# Fitting a minibinder to an LprI-like domain

The target is the lysozyme inhibitor LprI-like N-terminal domain-containing protein from Pseudoxanthomonas dokdonensis, and the sequence used may cover just one domain.

Target sequence: MLPSTTVYSNDYNACLQAEDGTQDAIIQCQQAETKSQDARLNSAYKALIEKLPGEKQHQLRDTQRLWIKYRDAKCDFVPVYRGDQPDNSKAVADCLLQMTAERAQALELLLQVLP

Starting binder, 73 residues: DPDDFIKRIKFALVVGQQLIEEGKLTGEEAKLAIAFEVTQILEPESRWAKLLEDPEDKELFEEAQKIVREVLQ

This is the structural model for those sequences.
């Protein structure tokens, strides 16, 4: 059974506790954490590239480029899907954060199960 | 939480089909991207897929699972 919980950094939790509750403040916390999760993702990606044979390296590079394209398109679609909502900017930032963190976790799990 | 997991899969499928219709992704691109988004359903016989009612959603989900298995092999 695979783990299902996304792990965010302690800095993210501290940012949310310190912010003044405005959407802009929450979005800044989300964007900072997305940058942190992107670094986590890139570390896992580099470790996978070093471990995989050449054919699988090409497949991982191609799928990672596609995943970025999909993430951006999907998160841009959030306001279209939700309609006119006052918190759409926060929903887009949350989409980007969640997808980036989940991808980082997925690559880390793949690294753990490779021989 | 099964309800949250099913909602996430259905949203990903809805988005993927819409992006294909809008010409932003090909069908192959959508299948691959969705497969890697929902990696925790890599099990060959995920029971949650049985809750998908639309034949096109079922087909897209099954092809995504096949692609993920091929990449992981």
């Amino acid at each position: 059974m695979l783990p299902s919980t996304t792990v965010y950094s302690n800095d993210y939790n501290a940012c949310l506790q310190a912010e003044d509750g405005t959407q802009d403040a929450i979005i800044q916390c989300q964007q900072a954490e997305t940058k942190s999760q992107d670094a986590r993702l890139n570390s896992a990606y580099k470790a996978l590239i070093e471990k995989l044979p050449g054919e699988k390296q090409h497949q991982l590079r191609d799928t990672q480029r596609l995943w970025i394209k999909y993430r951006d398109a999907k998160c841009d679609f959030v306001p279209v899907y939700r309609g006119d909502q006052p918190d759409n900017s926060k929903a887009v930032a949350d989409c980007l954060l969640q997808m980036t963190a989940e991808r980082a976790q997925a690559l880390e799990l793949l690294l753990q199960v490779l021989p | 939480d099964p309800d949250d997991f099913i909602k996430r899969i259905k949203f990903a499928l809805v988005v993927g089909q819409q992006l294909i219709e809008e010409g932003k992704l090909t069908g192959e691109e959508a299948k691959l991207a969705i497969a890697f988004e929902v990696t925790q359903i890599l099990e060959p016989e995920s029971r949650w897929a049985k809750l998908l009612e639309d034949p096109e959603d079922k087909e897209l989900f099954e092809e995504a699972q096949k692609i993920v298995r091929e990449v992981l092999q």

The site is mostly helical. One stretch of the target, from T63 to R82, mixes aromatic and aliphatic side chains with basic ones. Target M99, E102, R103, A106 and L109 form a second helical patch, and T5 sits in a loop.

All structures and binding changes here are a model's predictions, not measurements. Each variant is built on the current lead, the best design so far, and compared with it. We begin with a binder that the model cannot place reliably.

## 1. E29P

Binder E29 lies in helix 2 and, without a settled pose, has no assignable partners. The prediction marks E29P as affinity-reducing, so it is dropped. The pose stays uncertain, and contacts cannot explain the loss. Proline lacks the backbone NH used in helical hydrogen bonding and may disturb the helix.

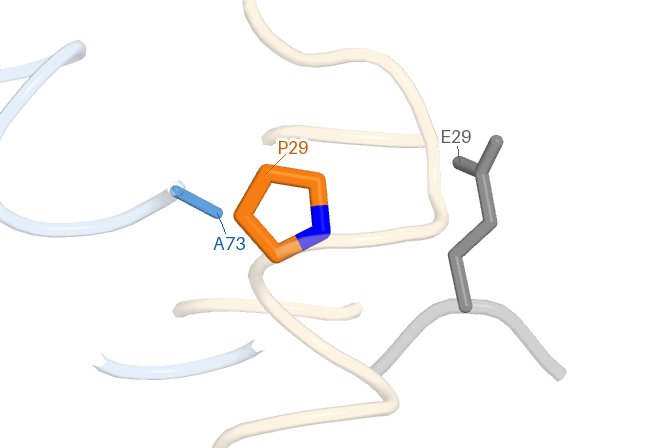
E29P near target A73, with the old binder laid onto the new pose; the old side chain is gray, the new one orange and target residues blue. Each close-up shows one of several predicted models, with close polar atoms joined by dashes; the description keeps to bonds found in a majority of the models.

## 2. R8D

This edit reverses the charge at binder R8 in helix 1, whose partners are also unknown. What is modeled is an impairment of binding, and arginine stays. With neither design reliably docked, there is no structural explanation to offer.

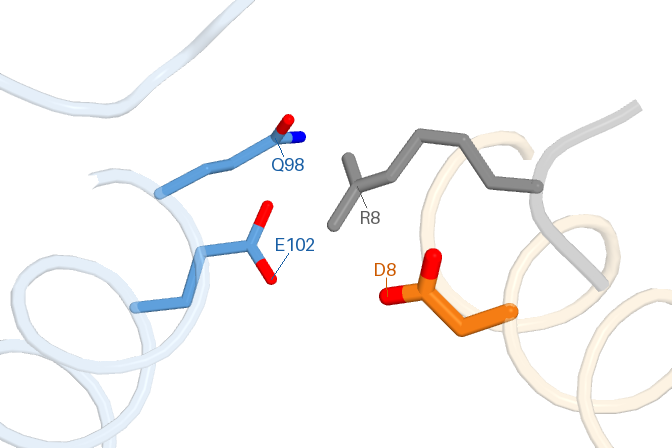
R8D with target Q98 and E102.

## 3. F11I/L25F/R69K

Binder F11 is in helix 1, L25 in the following loop and R69 in helix 4, all without defined contacts. Predicted binding improves, and this variant becomes the current lead.

We now have a pose to interpret. Binder I11 rests against target K74, and binder F25 lies against target L66, K69 and Y70. Binder K69 makes no consistent contact. The new hydrophobic side chains plausibly seat the binder, since even lysine offers a nonpolar stem to pack against, but the edits cannot be credited separately.

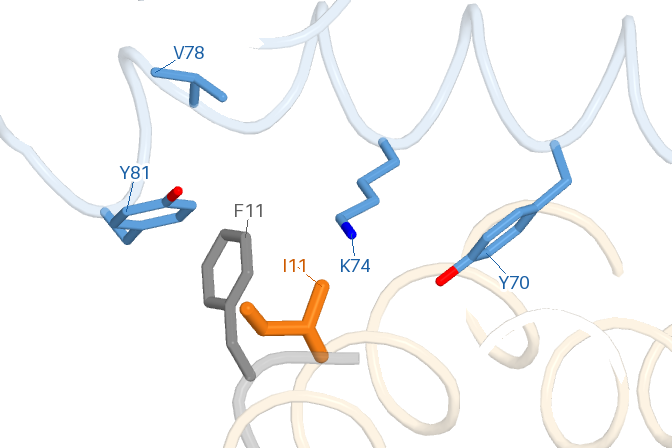
F11I with target Y70, K74, V78 and Y81.

## 4. V14I

Binder V14, in helix 1, sits against target F77. V14I is annotated as affinity-enhancing in the model and is carried forward.

Isoleucine keeps the same partner, and its extra carbon probably fills the space beside the ring better. Binder F36 also picks up target R103, suggesting a small adjustment across the interface.

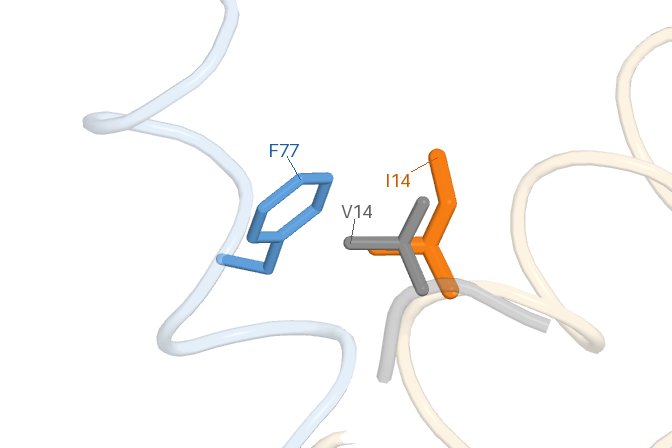
V14I with target F77.

## 5. A12V/F25Y/E43L

Binder A12, in helix 1, grazes target Y70, while binder F25 covers target L66, K69 and Y70. Binder E43, in helix 2, has no regular partner. Modeled together, these edits appear to impair binding severely, and none is kept.

The pose is no longer reliable. Valine may crowd a close approach, or the tyrosine hydroxyl may be poorly accommodated, but we cannot tell which edit is responsible.

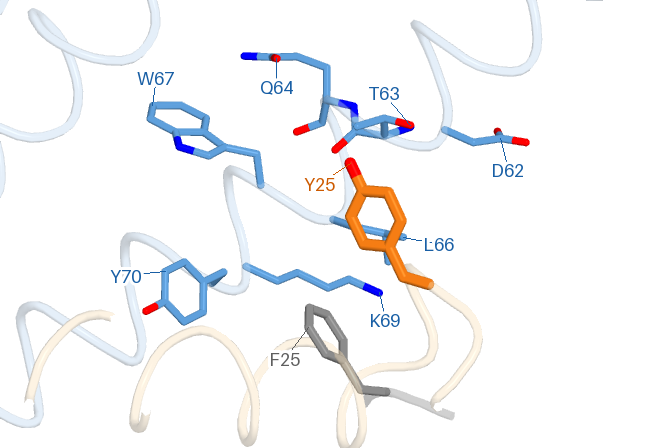
F25Y, laid onto the earlier design's pose, with target D62, T63, Q64, L66, W67, K69 and Y70.

## 6. V15S/F25L/L42F

Binder V15, in helix 1, nestles among target Y70, A73, K74 and F77. Binder F25 holds its patch around target L66, and binder L42, in helix 2, brushes target L109. The binding prediction is much weaker than for the current lead, which stands.

Again the model cannot place the binder. Serine puts a small polar group into a largely nonpolar niche, and leucine gives up the ring at position 25. Either could be costly, as could the added bulk at 42.

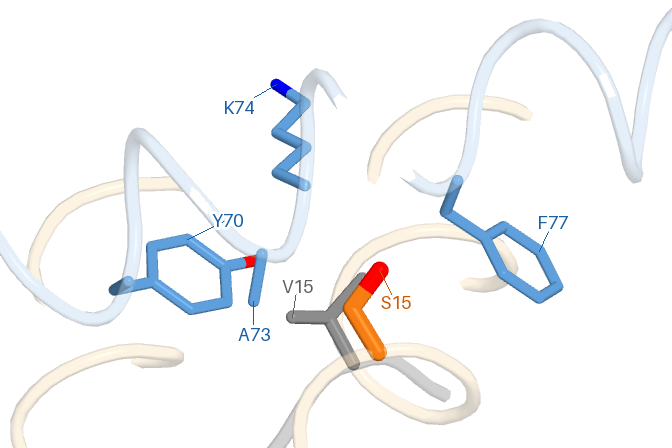
V15S with target Y70, A73, K74 and F77.

## 7. R8K/E43Q/R47N

In the current lead, binder R8 forms a salt bridge with target E102. Binder E43 and R47, the latter in helix 3, make no lasting contact. The computed verdict is strongly affinity-reducing, and the variant is set aside.

No dependable pose survives these mild-looking changes. Lysine keeps the charge but may not reproduce arginine's reach and hydrogen bonding. The other edits could act through the binder's own fold, so the cause remains open.

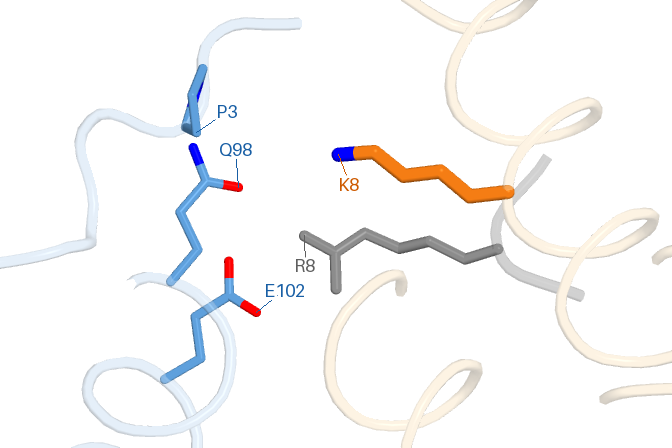
R8K with target P3, Q98 and E102.

## 8. E37D/W48H

Binder E37, in helix 2, hydrogen-bonds to target Y70, forms a salt bridge with target K74 and packs against both. Binder W48, in helix 3, has no stable contact with the target. The modeled pair appears to enhance binding, and both edits are kept.

Aspartate preserves all of glutamate's interactions, and H48 remains unengaged. Binder F36 actually loses target W67, Y70 and R103, so the contacts do not explain the gain. A shorter acid may hold the same partners with less flexibility, though W48H could also contribute.

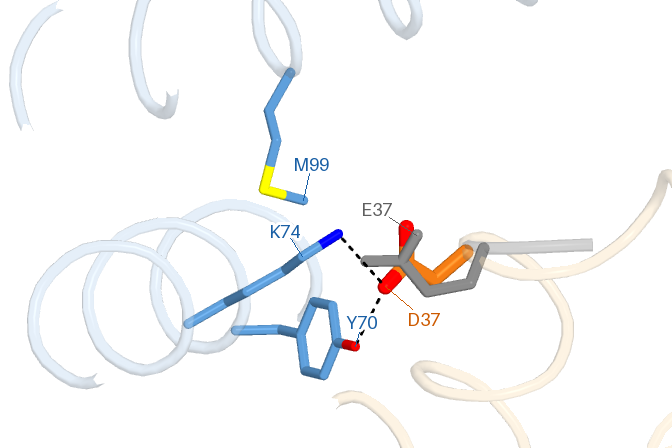
E37D with target Y70, K74 and M99.

## 9. L19I/F25V/E43V

Binder L19, in helix 1, leans on target Y70 and A73. Binder F25 meets target L66, K69 and Y70, and binder E43 is unpartnered. Predicted binding falls sharply relative to the current lead, so these edits are discarded.

The docking becomes uncertain. Valine cannot span the surface that phenylalanine covers, and beta-branched residues at 19 and 43 may suit their helices less well. Every replacement of F25 so far accompanies a lost pose, though always alongside other edits.

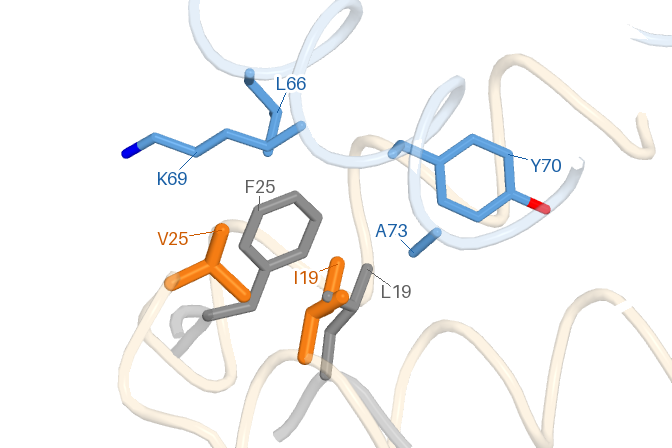
F25V and L19I with target L66, K69, Y70 and A73.

## 10. A33M

Binder A33, in helix 2, touches target Y70. The model classes A33M as affinity-enhancing, making it the current lead.

Methionine retains target Y70 and reaches L66 and W67 as well. Because this is a single edit, the inference is fairly direct: a long, flexible, nonpolar side chain fills space that alanine leaves open.

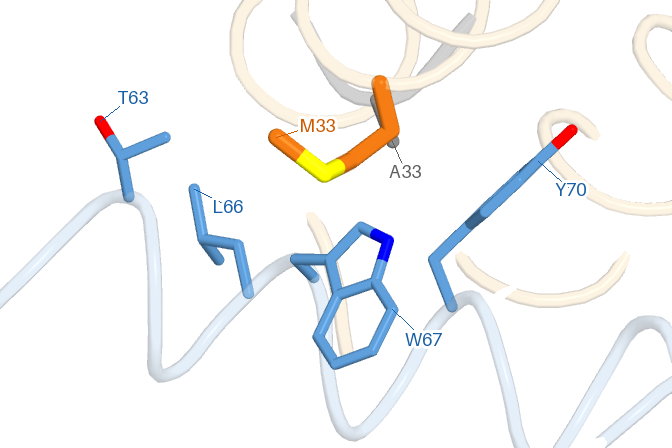
A33M with target T63, L66, W67 and Y70.

## 11. I34V/P44R

Neither binder I34, in helix 2, nor P44, in the loop after it, contacts the target consistently. In the model this combination appears to impair binding, and it is not retained.

Binder V34 just reaches target Y70, and binder R44 skims target Q98 and E102 without forming a salt bridge. These glancing contacts may not repay the loss of a loop-stiffening proline or some of the binder's internal packing.

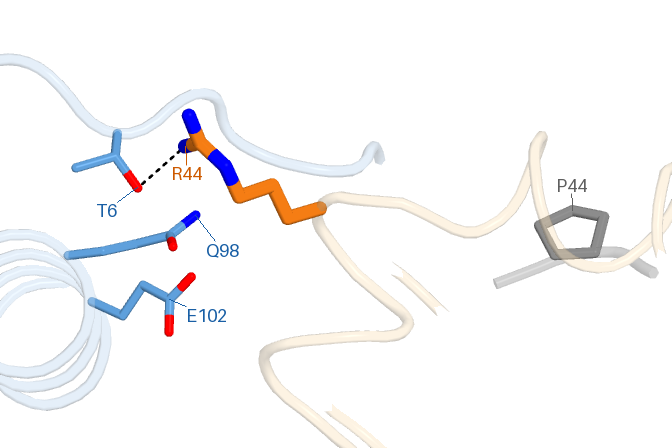
P44R with target T6, Q98 and E102, the old binder laid onto the new pose.

## 12. R8D

This edit returns in a docked binder, where R8 bridges to target E102 but also lies near the like charge of target K74. The predicted binding is weaker than the current lead's, and arginine stays.

Binder D8 forms a salt bridge with target K74 and gives up the one with E102. The exchange looks reasonable, but in this background the new pair apparently does not compensate for what arginine provides.

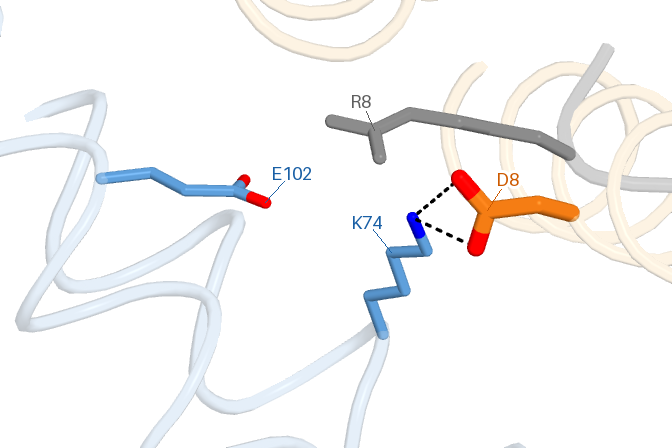
R8D with target K74 and E102.

## 13. K7E/R8D/E43K

Binder K7, in helix 1, lies against target Y81. Binder R8 still sits between target K74 and E102, and binder E43 has no steady partner. This triple charge reversal is predicted to enhance affinity, and all three edits are adopted.

Binder E7 keeps target Y81, binder D8 only grazes target K74, and binder K43 lightly touches target T5 and L109. More telling, binder K10 and I14 gain target Y81, while binder I11 gains target V78. Helix 1 seems to settle more fully onto the target, perhaps helped by acidic residues facing a basic stretch. R8D is unfavorable alone, so the gain appears to depend on its companions.

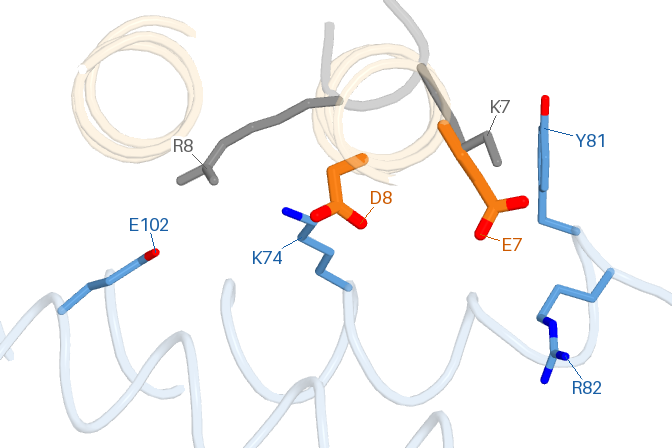
R8D and K7E with target K74, Y81, R82 and E102.

## 14. E29L/L32N/I34M

All three binder positions are in helix 2. E29 rests on target L66, while L32 and I34 make marginal contact with target T63 and Y70, respectively. The modeled variant appears to impair binding, and the current lead holds.

Binder L29 and M34 keep the same partners, but N32 loses its contact. Binder F36 trades target T63 for R103 and A106, and binder D8 bridges to target K74, while binder Q18 leaves target F77. The interface seems to shift unprofitably, possibly helped along by asparagine's poor helix propensity.

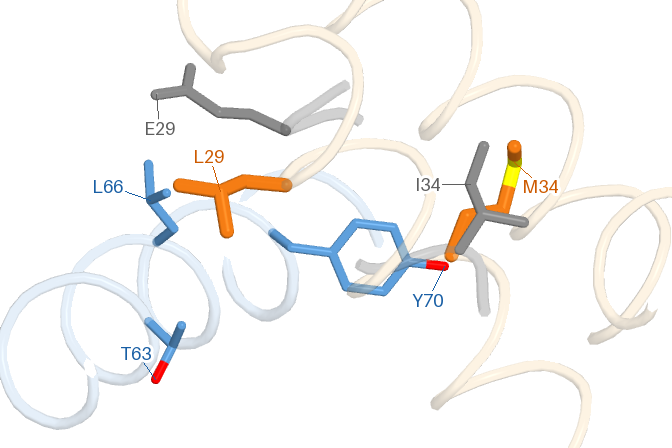
E29L and I34M with target T63, L66 and Y70.

## 15. Q18W/E29L

Binder Q18, in helix 1, lies against target F77, and binder E29 against target L66. The binding call from the model is far weaker than for the current lead, and neither edit is kept.

Binder W18 loses target F77 and only brushes A73, suggesting that the large ring does not fit glutamine's place. Binder L29 still meets target L66, but binder F36 again loses target T63. Both variants containing E29L share that loss, so tryptophan may not be solely to blame.

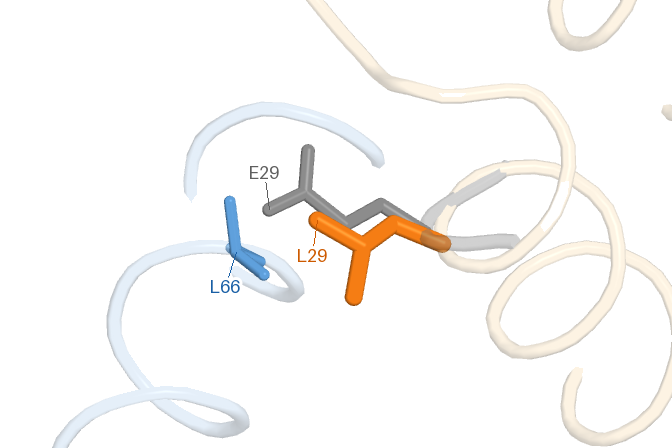
E29L with target L66.

## 16. Q18M

Here binder Q18, beside target F77, is changed alone. Q18M is annotated as roughly affinity-neutral in the prediction, so glutamine stays.

Methionine preserves the contact with target F77. A slender, flexible side chain seems sufficient here, whether polar or not.

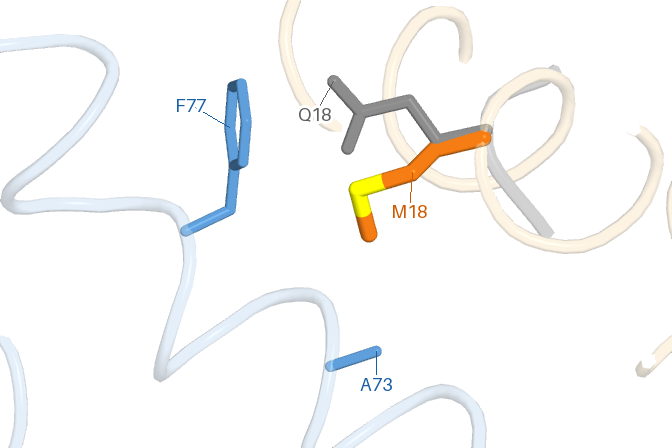
Q18M with target A73 and F77.

## What this target wants from a binder

The best design is variant 13, which carries K7E/R8D/F11I/V14I/L25F/A33M/E37D/E43K/W48H/R69K. It has a confidently modeled interface and is predicted to bind far better than the start.

Final binder: DPDDFIEDIKIALIVGQQLIEEGKFTGEEAKLMIAFDVTQILKPESRHAKLLEDPEDKELFEEAQKIVKEVLQ

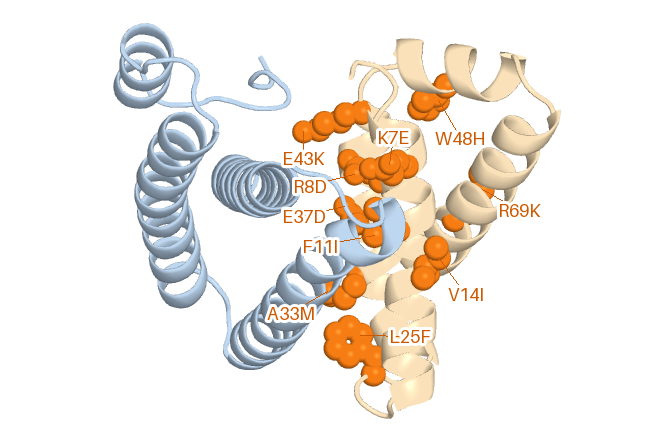
The final complex, with the target pale blue, the binder pale orange and side chains that differ from the start shown as orange spheres.

The predictions favor nonpolar coverage of the target from L66 to Y81. Along binder helix 1, aliphatic I11, I14, V15 and L19 collectively cover target Y70, A73, K74, F77, V78 and Y81. Binder E7 and K10 flank target Y81, and glutamine or methionine at binder position 18 meets target F77. Toward the other end, binder F25 and M33 share target L66 and Y70, with binder E29 and F36 touching target L66 and T63, respectively. Isoleucine at 14 and methionine at 33 have the clearest support, since each improves predicted binding alone.

Among polar contacts, the favored design keeps an acid at binder position 37 to engage target Y70 and K74, despite the like charge of target E102 nearby. Binder Q40 rests against that glutamate. The preferred charge at binder position 8 depends on the rest of the sequence, and a new salt bridge does not guarantee a predicted gain.

The predictions discourage proline at binder position 29. Less certainly, because these edits come in combinations, they argue against replacing binder F25 or P44, making V15 polar, or introducing tryptophan at 18 or leucine at 29.